# Designing a minibinder against antitoxin HicB

Target, antitoxin HicB: MLAYRYILTPDDNGTFLVTFPDIPEAVAVGEDEASAGIEAADGLICALEGYFADRREVPLPSGNDGRQVVVLPALETAKVLLLNEMLAQNVKKAEMARRLDVHMPQIDRLLDLRHNTKIDFLEKAAGKLGKRLNISFS

Starting binder: MKDSEKPLYFKRRKAVGEKLLAWVQENPNATPAEGRAKLEELAAEAGISGLISPAERLVLMLRAKNSFLSKRYQDRLAREAAENQ

Predicted complex (target, then binder):
């Protein structure tokens, strides 16, 4: 699972600014440290949607110490990795649709962080890029 | 700011952020300077100009931009789905 660390910076008015070293567009503000963490997760997802919209490579996490992190759920993690792999191989949506033998809206849903894509479709999509979806419990 | 004043401040700041987002959605060609001016107008209307920090202003601008891009993307996906029926 992709885990992005964030930095909390106390502000003069008693709020907390959230920034992500690895995702410059991801920001949030919270009224305390706990609410800042909730806002950080929302801010990260919102910023990542911009990467999908622009078909830009999503920066991968540079590391964390297990504190002040947003852990992307498995589905969102897989979609980020699929986007990056499609970009690395220069595979556009129409080509992916052809490889998977589906219509374009299915690829749009695959690359939509808000859509609940089934795991077997994620596995099939990774396979068409020459990749395996590996799952482990830690 | 006193702890007793924070709930009202946060409510007003949230409303300012929501209004800025709505305005950016309706004004997709606005420059960054126009967006900043709208934010100051909204902050003044909400009575929080003197409370909202420079960092919070930046966050509100970025969150509005990110939400606009997200909505534009979702609208594009919906349009493309309709065209492929």
């Amino acid at each position: 699972m992709l885990a992005y660390r964030y930095i909390l910076t106390p502000d003069d008015n008693g709020t907390f600014l959230v920034t992500f070293p690895d995702i410059p567009e991801a920001v949030a503000v919270g009224e305390d440290e706990a609410s800042a963490g909730i806002e950080a997760a929302d801010g990260l997802i919102c910023a990542l949607e911009g990467y999908f919209a622009d078909r830009r490579e999503v920066p991968l996490p540079s590391g964390n110490d297990g504190r002040q992190v947003v852990v992307l759920p498995a589905l969102e993690t897989a979609k980020v990795l699929l986007l990056n792999e499609m970009l690395a191989q220069n595979v556009k949506k129409a080509e992916m649709a052809r490889r998977l033998d589906v219509h374009m809206p299915q690829i749009d849903r695959l690359l939509d962080l808000r859509h609940n894509t089934k795991i077997d479709f994620l596995e099939k999509a990774a396979g068409k890029l020459g990749k395996r979806l590996n799952i482990s419990f830690s | 700011m006193k702890d007793s004043e924070k709930p009202l401040y946060f409510k007003r700041r949230k409303a300012v952020g929501e209004k800025l987002l709505a305005w950016v959605q309706e004004n997709p060609n606005a420059t960054p300077a126009e967006g900043r001016a709208k934010l100051e107008e909204l902050a003044a209307e909400a009575g929080i100009s003197g409370l909202i920090s420079p960092a919070e202003r930046l966050v509100l601008m970025l969150r509005a931009k990110n939400s606009f891009l997200s909505k534009r993307y979702q609208d594009r996906l919906a349009r493309e789905a309709a065209e492929n029926q």

All structures and outcomes here are computed predictions, untested by experiment.

## 1. Y73W

Is the Y73W variant's predicted binding stronger or weaker? Weaker. In the starting design, Tyr73 on the binder's third helix rests against target Phe52 and Ala53. With tryptophan, the binder cannot be placed reliably, perhaps because the larger ring fits poorly. The edit is dropped.

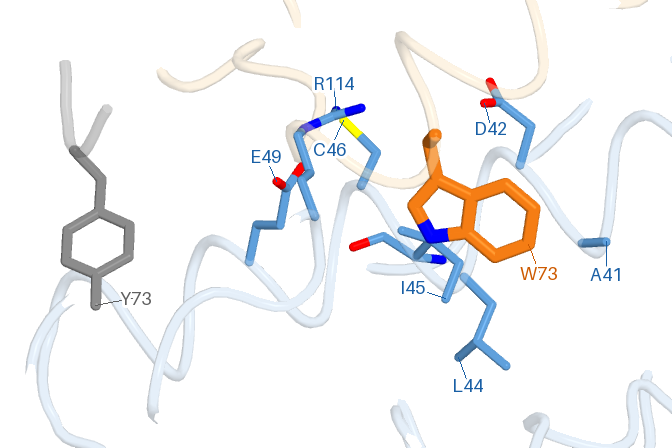
Y73W laid onto the earlier pose, with the old side chain gray, the new one orange and target residues, including Ile45, Cys46 and Glu49, blue. In every panel, a dashed line is a polar contact in that particular model; only those that persist from model to model count as bonds in the text.

## 2. R13K and L51H

Would R13K with L51H be expected to help or hurt the interaction? Hurt. Arg13, on the binder's first helix, touches target Val29, while binder loop residue Leu51 makes a backbone hydrogen bond to target Asn13. The variant's placement is uncertain, and neither edit can be blamed alone. Both are dropped.

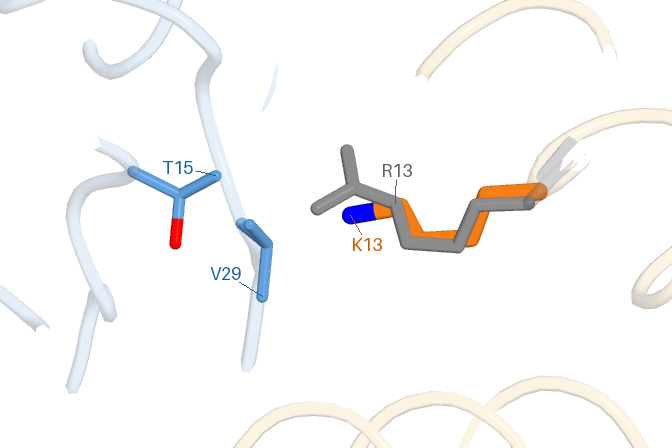
R13K with target Thr15 and Val29.

## 3. Y73F

Up, down or flat: predicted binding after Y73F? Down. Phenylalanine keeps the ring that meets target Phe52 and Ala53 and loses only the hydroxyl, yet no dependable complex emerges. That hydroxyl shows no hydrogen bond to the target in the starting design, so the contacts do not explain the loss. The binder keeps Tyr73.

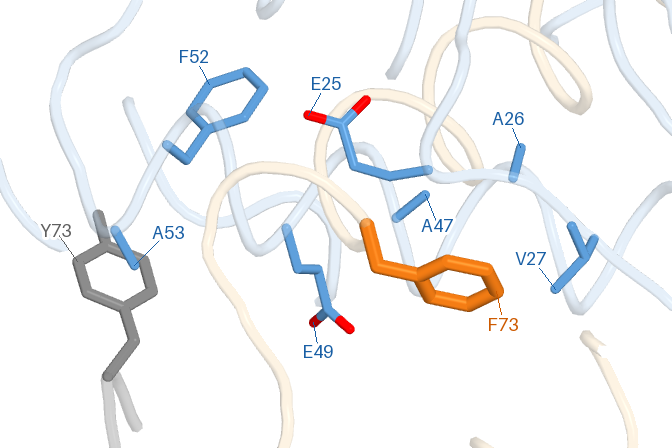
Y73F laid onto the earlier pose, with target Glu49, Phe52 and Ala53.

## 4. K6Q

Briefly, what does K6Q do to predicted binding? Impairs it. Lys6, on the binder's first helix, only grazes target Asn13 and Gly14, and the variant's contacts are unresolved. A positive charge may be useful near this acidic stretch of the target. Lysine stays.

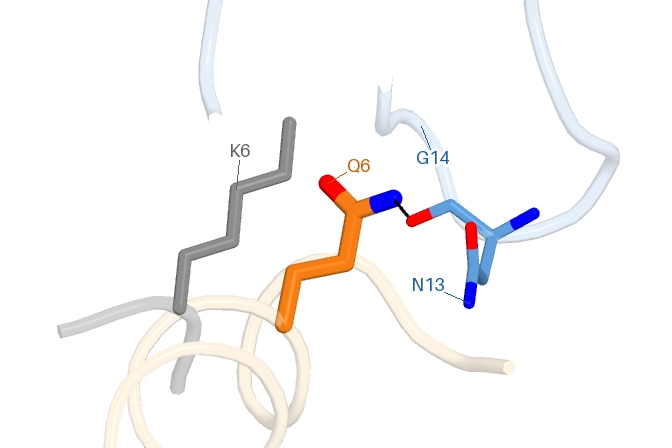
K6Q with target Asn13 and Gly14.

## 5. A55V and N84R

With A55V and N84R together, is modelled binding stronger or weaker? Weaker. At opposite ends of the binder's third helix, Ala55 touches target Leu17 and Asn84 touches target Pro105. Both replacements add bulk, but the resulting complex is too uncertain to show which matters. The starting binder remains the best design so far.

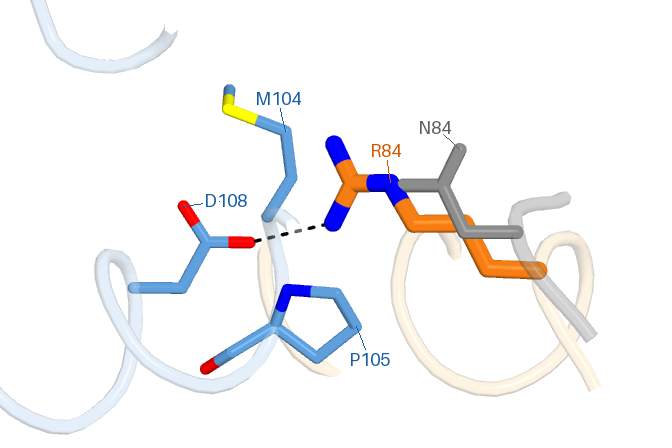
N84R with target Met104, Pro105 and Asp108.

## 6. E56Q

Would E56Q help or hurt the predicted interaction? Help. Glu56, on the binder's third helix, hydrogen-bonds to target Asn13 and Thr15 and touches Val29, but holds its negative charge close to target Asp11. Neutral glutamine keeps those contacts, hydrogen-bonds to Asp11 as well and reaches target Leu17. Turning a repulsion into a hydrogen bond probably explains the gain.

Elsewhere, binder Lys6 gains a hydrogen bond to the backbone of target Gly14, and binder Phe10 meets target Val29 and Gly30. Binder Leu77 and Asn84 lose touch with target Asp112 and Pro105, respectively. E56Q is carried forward.

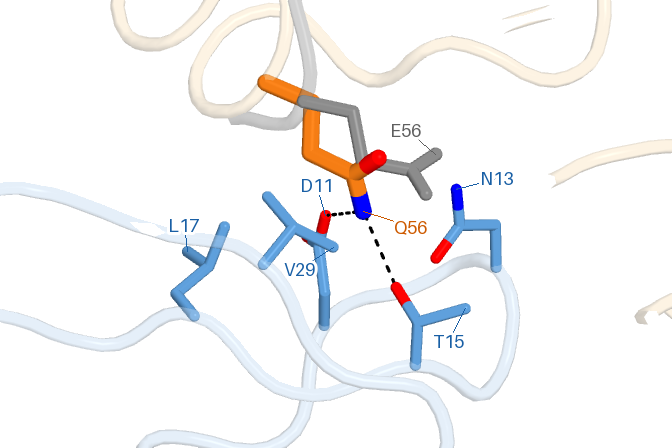
E56Q with target Asp11, Asn13, Thr15, Leu17 and Val29.

## 7. R13K and R63Y

Up, down or flat: computed binding after R13K and R63Y? Far down. Arg63, on the binder's third helix, forms a salt bridge with target Asp42 and a hydrogen bond to the backbone of target Val27. Binder Arg13 lies against target Val29. Tyrosine cannot make the salt bridge, a plausible cost, but the variant has no trustworthy placement and the edits' effects cannot be separated. Neither is kept.

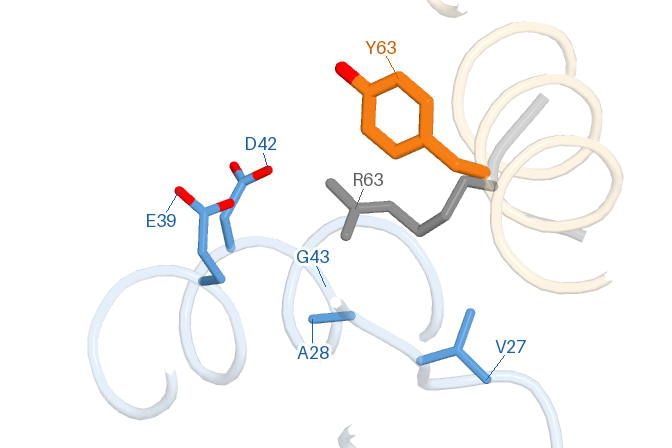
R63Y with target Val27, Glu39 and Asp42.

## 8. F10M

In short, how does F10M affect predicted binding? Improves it greatly. Phe10, on the binder's first helix, sits against target Thr15, Val29, Gly30 and Glu31. Methionine gives up Thr15 and keeps the rest, while binder Pro7 now meets target Glu31. A flexible hydrophobic chain may follow the target's strand better than a rigid ring, although these small contact changes hardly account for so large a gain. F10M joins E56Q.

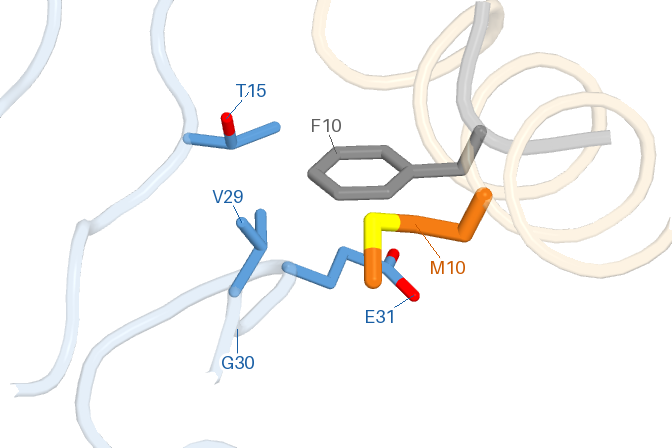
F10M with target Thr15, Val29, Gly30 and Glu31.

## 9. A55K

Is the A55K variant's expected binding stronger or weaker? Neither; it is about equal to that of the best design so far. Alanine and lysine at binder position 55 both touch target Leu17. There seems to be room for a long side chain, but the added charge finds no partner. Alanine stays.

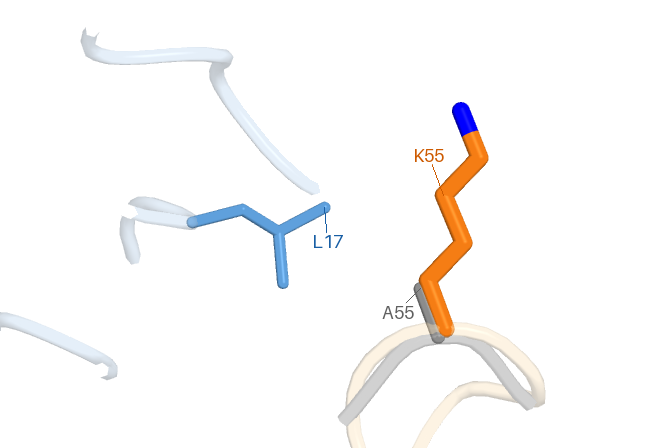
A55K with target Leu17.

## 10. N66K

Would N66K help or hurt the modelled interaction? Hurt. Asn66, on the binder's third helix, hydrogen-bonds to the backbone of target Glu25 and nestles against target Cys46 and Ala47. Lysine merely brushes Glu25. The binder shifts, its Tyr73 leaving target Ala53 and its Leu77 leaving target Asp108. The site appears to suit a short amide better than a long charged chain, and the edit is dropped.

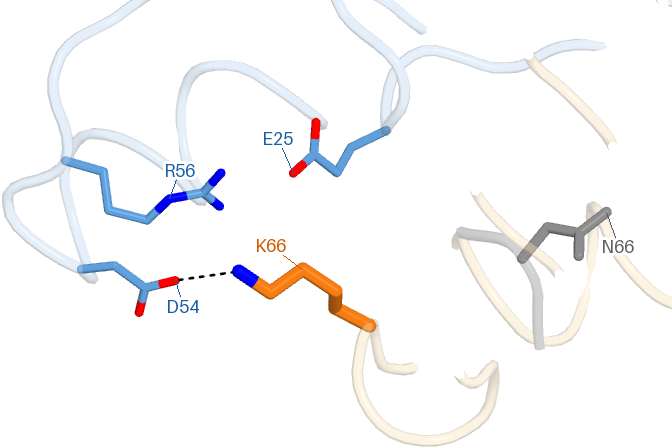
N66K, with the old binder laid onto the new pose, and target Glu25, Asp54 and Arg56.

## 11. K6H

Up, down or flat: predicted binding after K6H? Sharply down. Binder Lys6 hydrogen-bonds to the backbone of target Gly14 and touches target Glu31. Histidine keeps both contacts, adds a hydrogen bond to the Glu31 backbone and reaches target Thr15. Binder Tyr9 settles against target Asn13, while binder Pro7 loses Glu31.

These contacts do not explain the drop. Glutamine and histidine both largely or wholly remove the positive charge, which suggests that charge matters here. Lysine is retained.

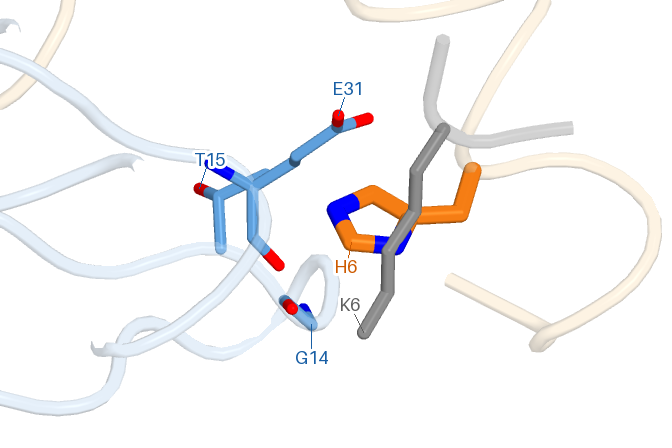
K6H with target Gly14, Thr15 and Glu31.

## 12. Y9D

Briefly, what does Y9D do to computed binding? Impairs it severely. Tyr9, on the binder's first helix, hydrogen-bonds to target Asn13 and leans on target Thr15. The variant finds no reliable position. Aspartate removes the ring and brings negative charge toward target Asp11 and Asp12, either of which could be costly. The edit is dropped.

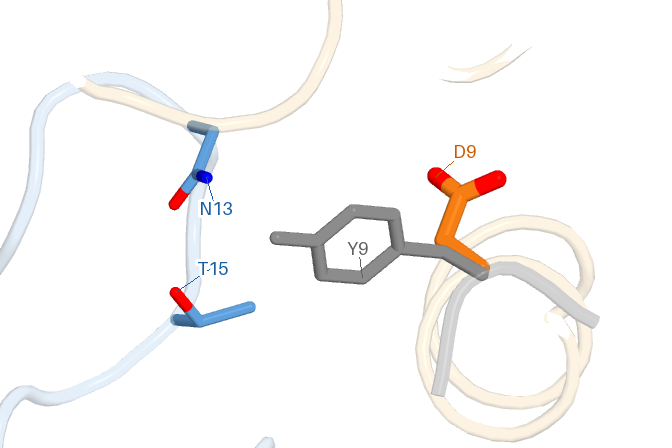
Y9D with target Asn13 and Thr15.

## 13. S53T and L62Q

With S53T and L62Q together, is predicted binding stronger or weaker? Stronger. Ser53, in the loop before the binder's third helix, hydrogen-bonds to target Asp11. Threonine keeps that bond and, with its extra methyl group, also fits against target Asp11 and Asn13. Binder Gln56 loses its close packing with Asp11 but retains the hydrogen bond.

On the binder's third helix, Gln62 touches target Glu25 and Val27, as leucine does. A snugger loop or a more polar neighbour for Glu25 could each help, so neither edit gets sole credit. Both are carried forward.

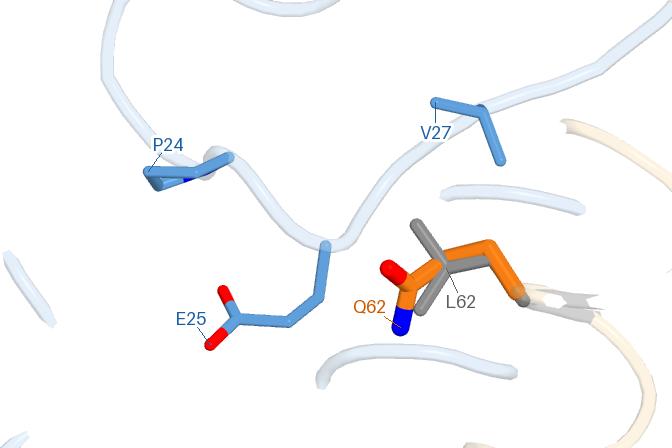
L62Q with target Pro24, Glu25 and Val27.

## 14. R63M

Would R63M be expected to help or hurt the interaction? Hurt. Methionine only skims target Val27, losing binder Arg63's hydrogen bond to that residue's backbone, its salt bridge with target Asp42 and its contact with target Cys46. Binder Ser70 gains a hydrogen bond to target Glu49, and binder Tyr73 trades one with target Lys93 for contact with target Phe52. As R63Y also hints, an uncharged side chain seems a poor substitute here. Arginine stays.

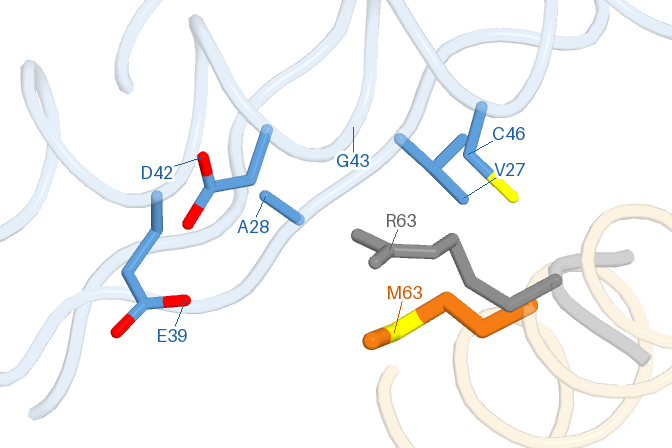
R63M with target Val27, Asp42 and Cys46.

## 15. L77F

Up, down or flat: modelled binding after L77F? Flat. Leu77, late in the binder's third helix, touches target Asp108, and phenylalanine also reaches target Pro105 and Arg109. Binder Tyr73 switches its hydrogen bond from target Lys93 to Asp108, while binder Glu80 comes close to that same acidic residue. Repulsion may offset the wider contact. The edit is not kept.

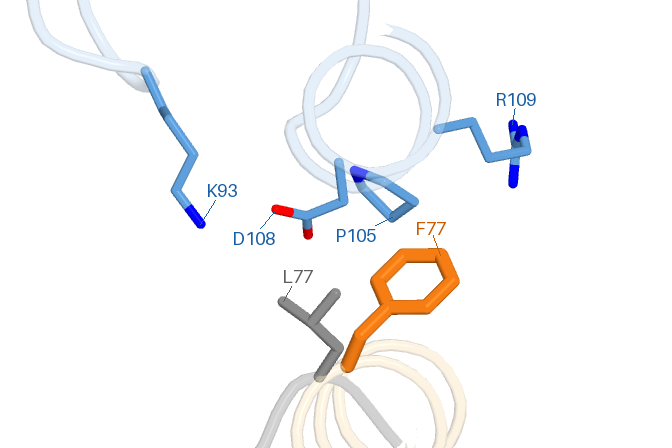
L77F with target Lys93, Pro105, Asp108 and Arg109.

## 16. N66Y

In short, how does N66Y affect predicted binding? Impairs it. Tyrosine makes no lasting contact, forfeiting binder Asn66's hold on target Glu25, Cys46 and Ala47. Binder Gln62 takes over the hydrogen bond to the Glu25 backbone and moves its packing from target Glu25 and Val27 to Cys46. Binder Gln56 leaves target Leu17, and binder Lys65 nears the similarly charged target Arg114. The ring is probably too bulky, and the edit is dropped.

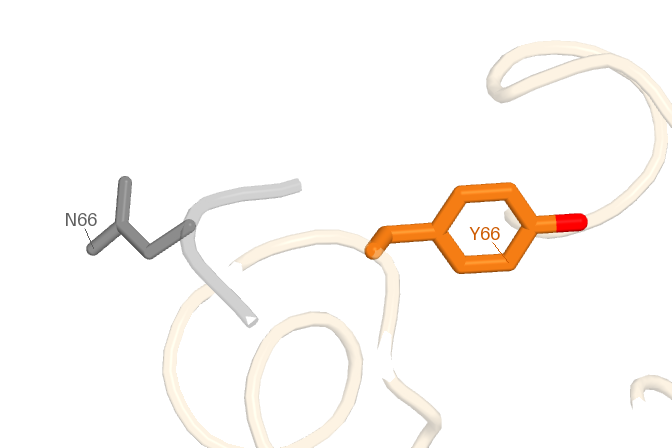
N66Y, with the old binder laid onto the new pose and no target residue near enough to draw.

## 17. N66L

Is the N66L variant's computed binding stronger or weaker? Weaker. Leucine touches target Glu25 and Ala47, but loses Cys46 and the hydrogen bond to the Glu25 backbone. Binder Gln62 also leaves Glu25, and binder Tyr73 loses its bond to target Lys93. Since leucine is close to asparagine in size, bulk alone seems an insufficient explanation. Lysine, tyrosine and leucine all lose the amide's hydrogen bond, a likely shared cause. Asparagine stays.

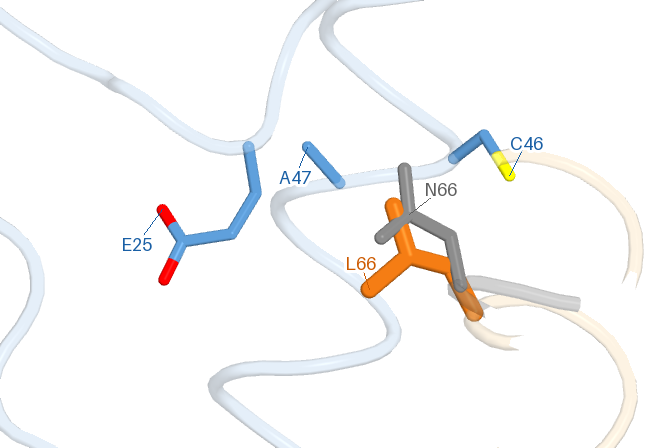
N66L with target Glu25, Cys46 and Ala47.

## 18. T53A

Would T53A help or hurt the predicted interaction? Hurt, and badly. Binder Thr53 hydrogen-bonds to target Asp11 and lies against it and target Asn13. With alanine, the complex is no longer well defined. Serine and threonine both supply a hydroxyl for Asp11, so its removal is the likely cause. Threonine stays.

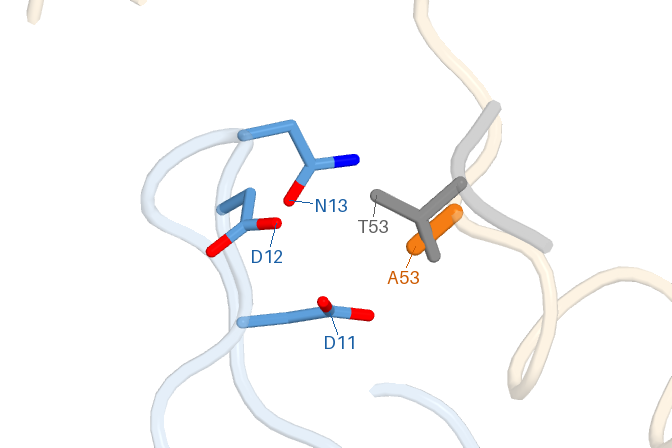
T53A laid onto the earlier pose, with target Asp11, Asp12 and Asn13.

## 19. Q25E

Up, down or flat: expected binding after Q25E? Flat. Position 25, on the binder's first helix, makes no persistent target contact as either glutamine or glutamate, so the new charge is presumably too remote to matter. The edit is not kept.

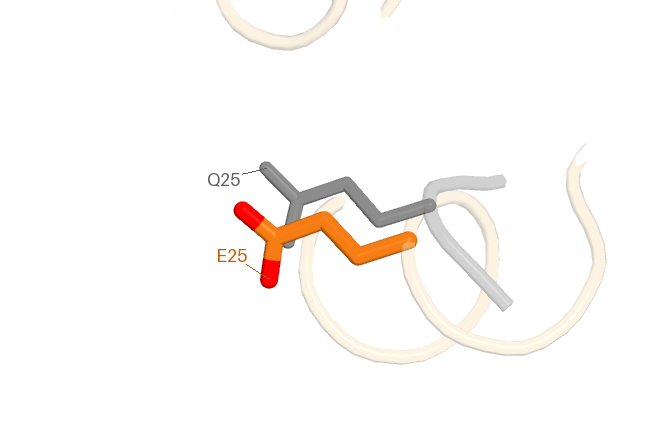
Q25E, with no target residue near enough to draw.

## What the predictions favor

The best design overall carries F10M, S53T, E56Q and L62Q, and is predicted to bind far better than the starting binder.

Final binder: MKDSEKPLYMKRRKAVGEKLLAWVQENPNATPAEGRAKLEELAAEAGISGLITPAQRLVLMQRAKNSFLSKRYQDRLAREAAENQ

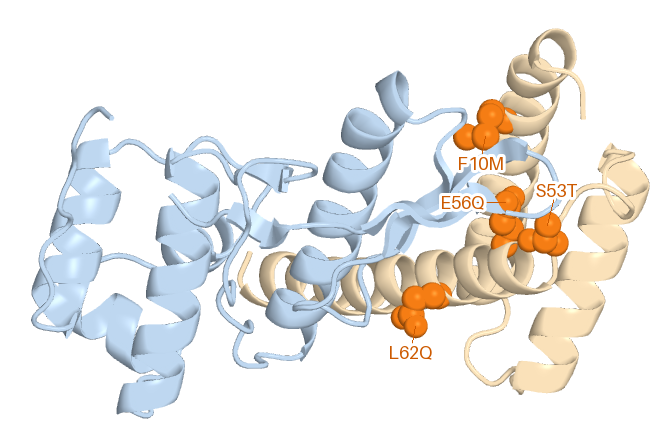
The final complex, with the target pale blue, the binder pale orange and side chains that differ from the start as orange spheres.

Around target Asp11, Asn13 and Thr15, the predictions favor neutral hydrogen-bonding groups on the binder: an amide at 56, a hydroxyl at 53 and tyrosine at 9. Along target Val29 to Glu31, they favor flexible, hydrophobic methionine at binder position 10, with positively charged lysine at 6.

On the binder's third helix, they favor Arg63 to pair with target Asp42, Asn66 to bond with the backbone of target Glu25, and tyrosine over the other rings tried at 73, beside target Ala53. Binder positions 55 and 77 tolerate lysine and phenylalanine, respectively, without clear benefit.

The predictions argue against acidic side chains near target Asp11, and against giving up the binder's positive charges at 6 and 63 or its hydrogen bonds at 53 and 66. Extra contacts alone do not ensure stronger predicted binding.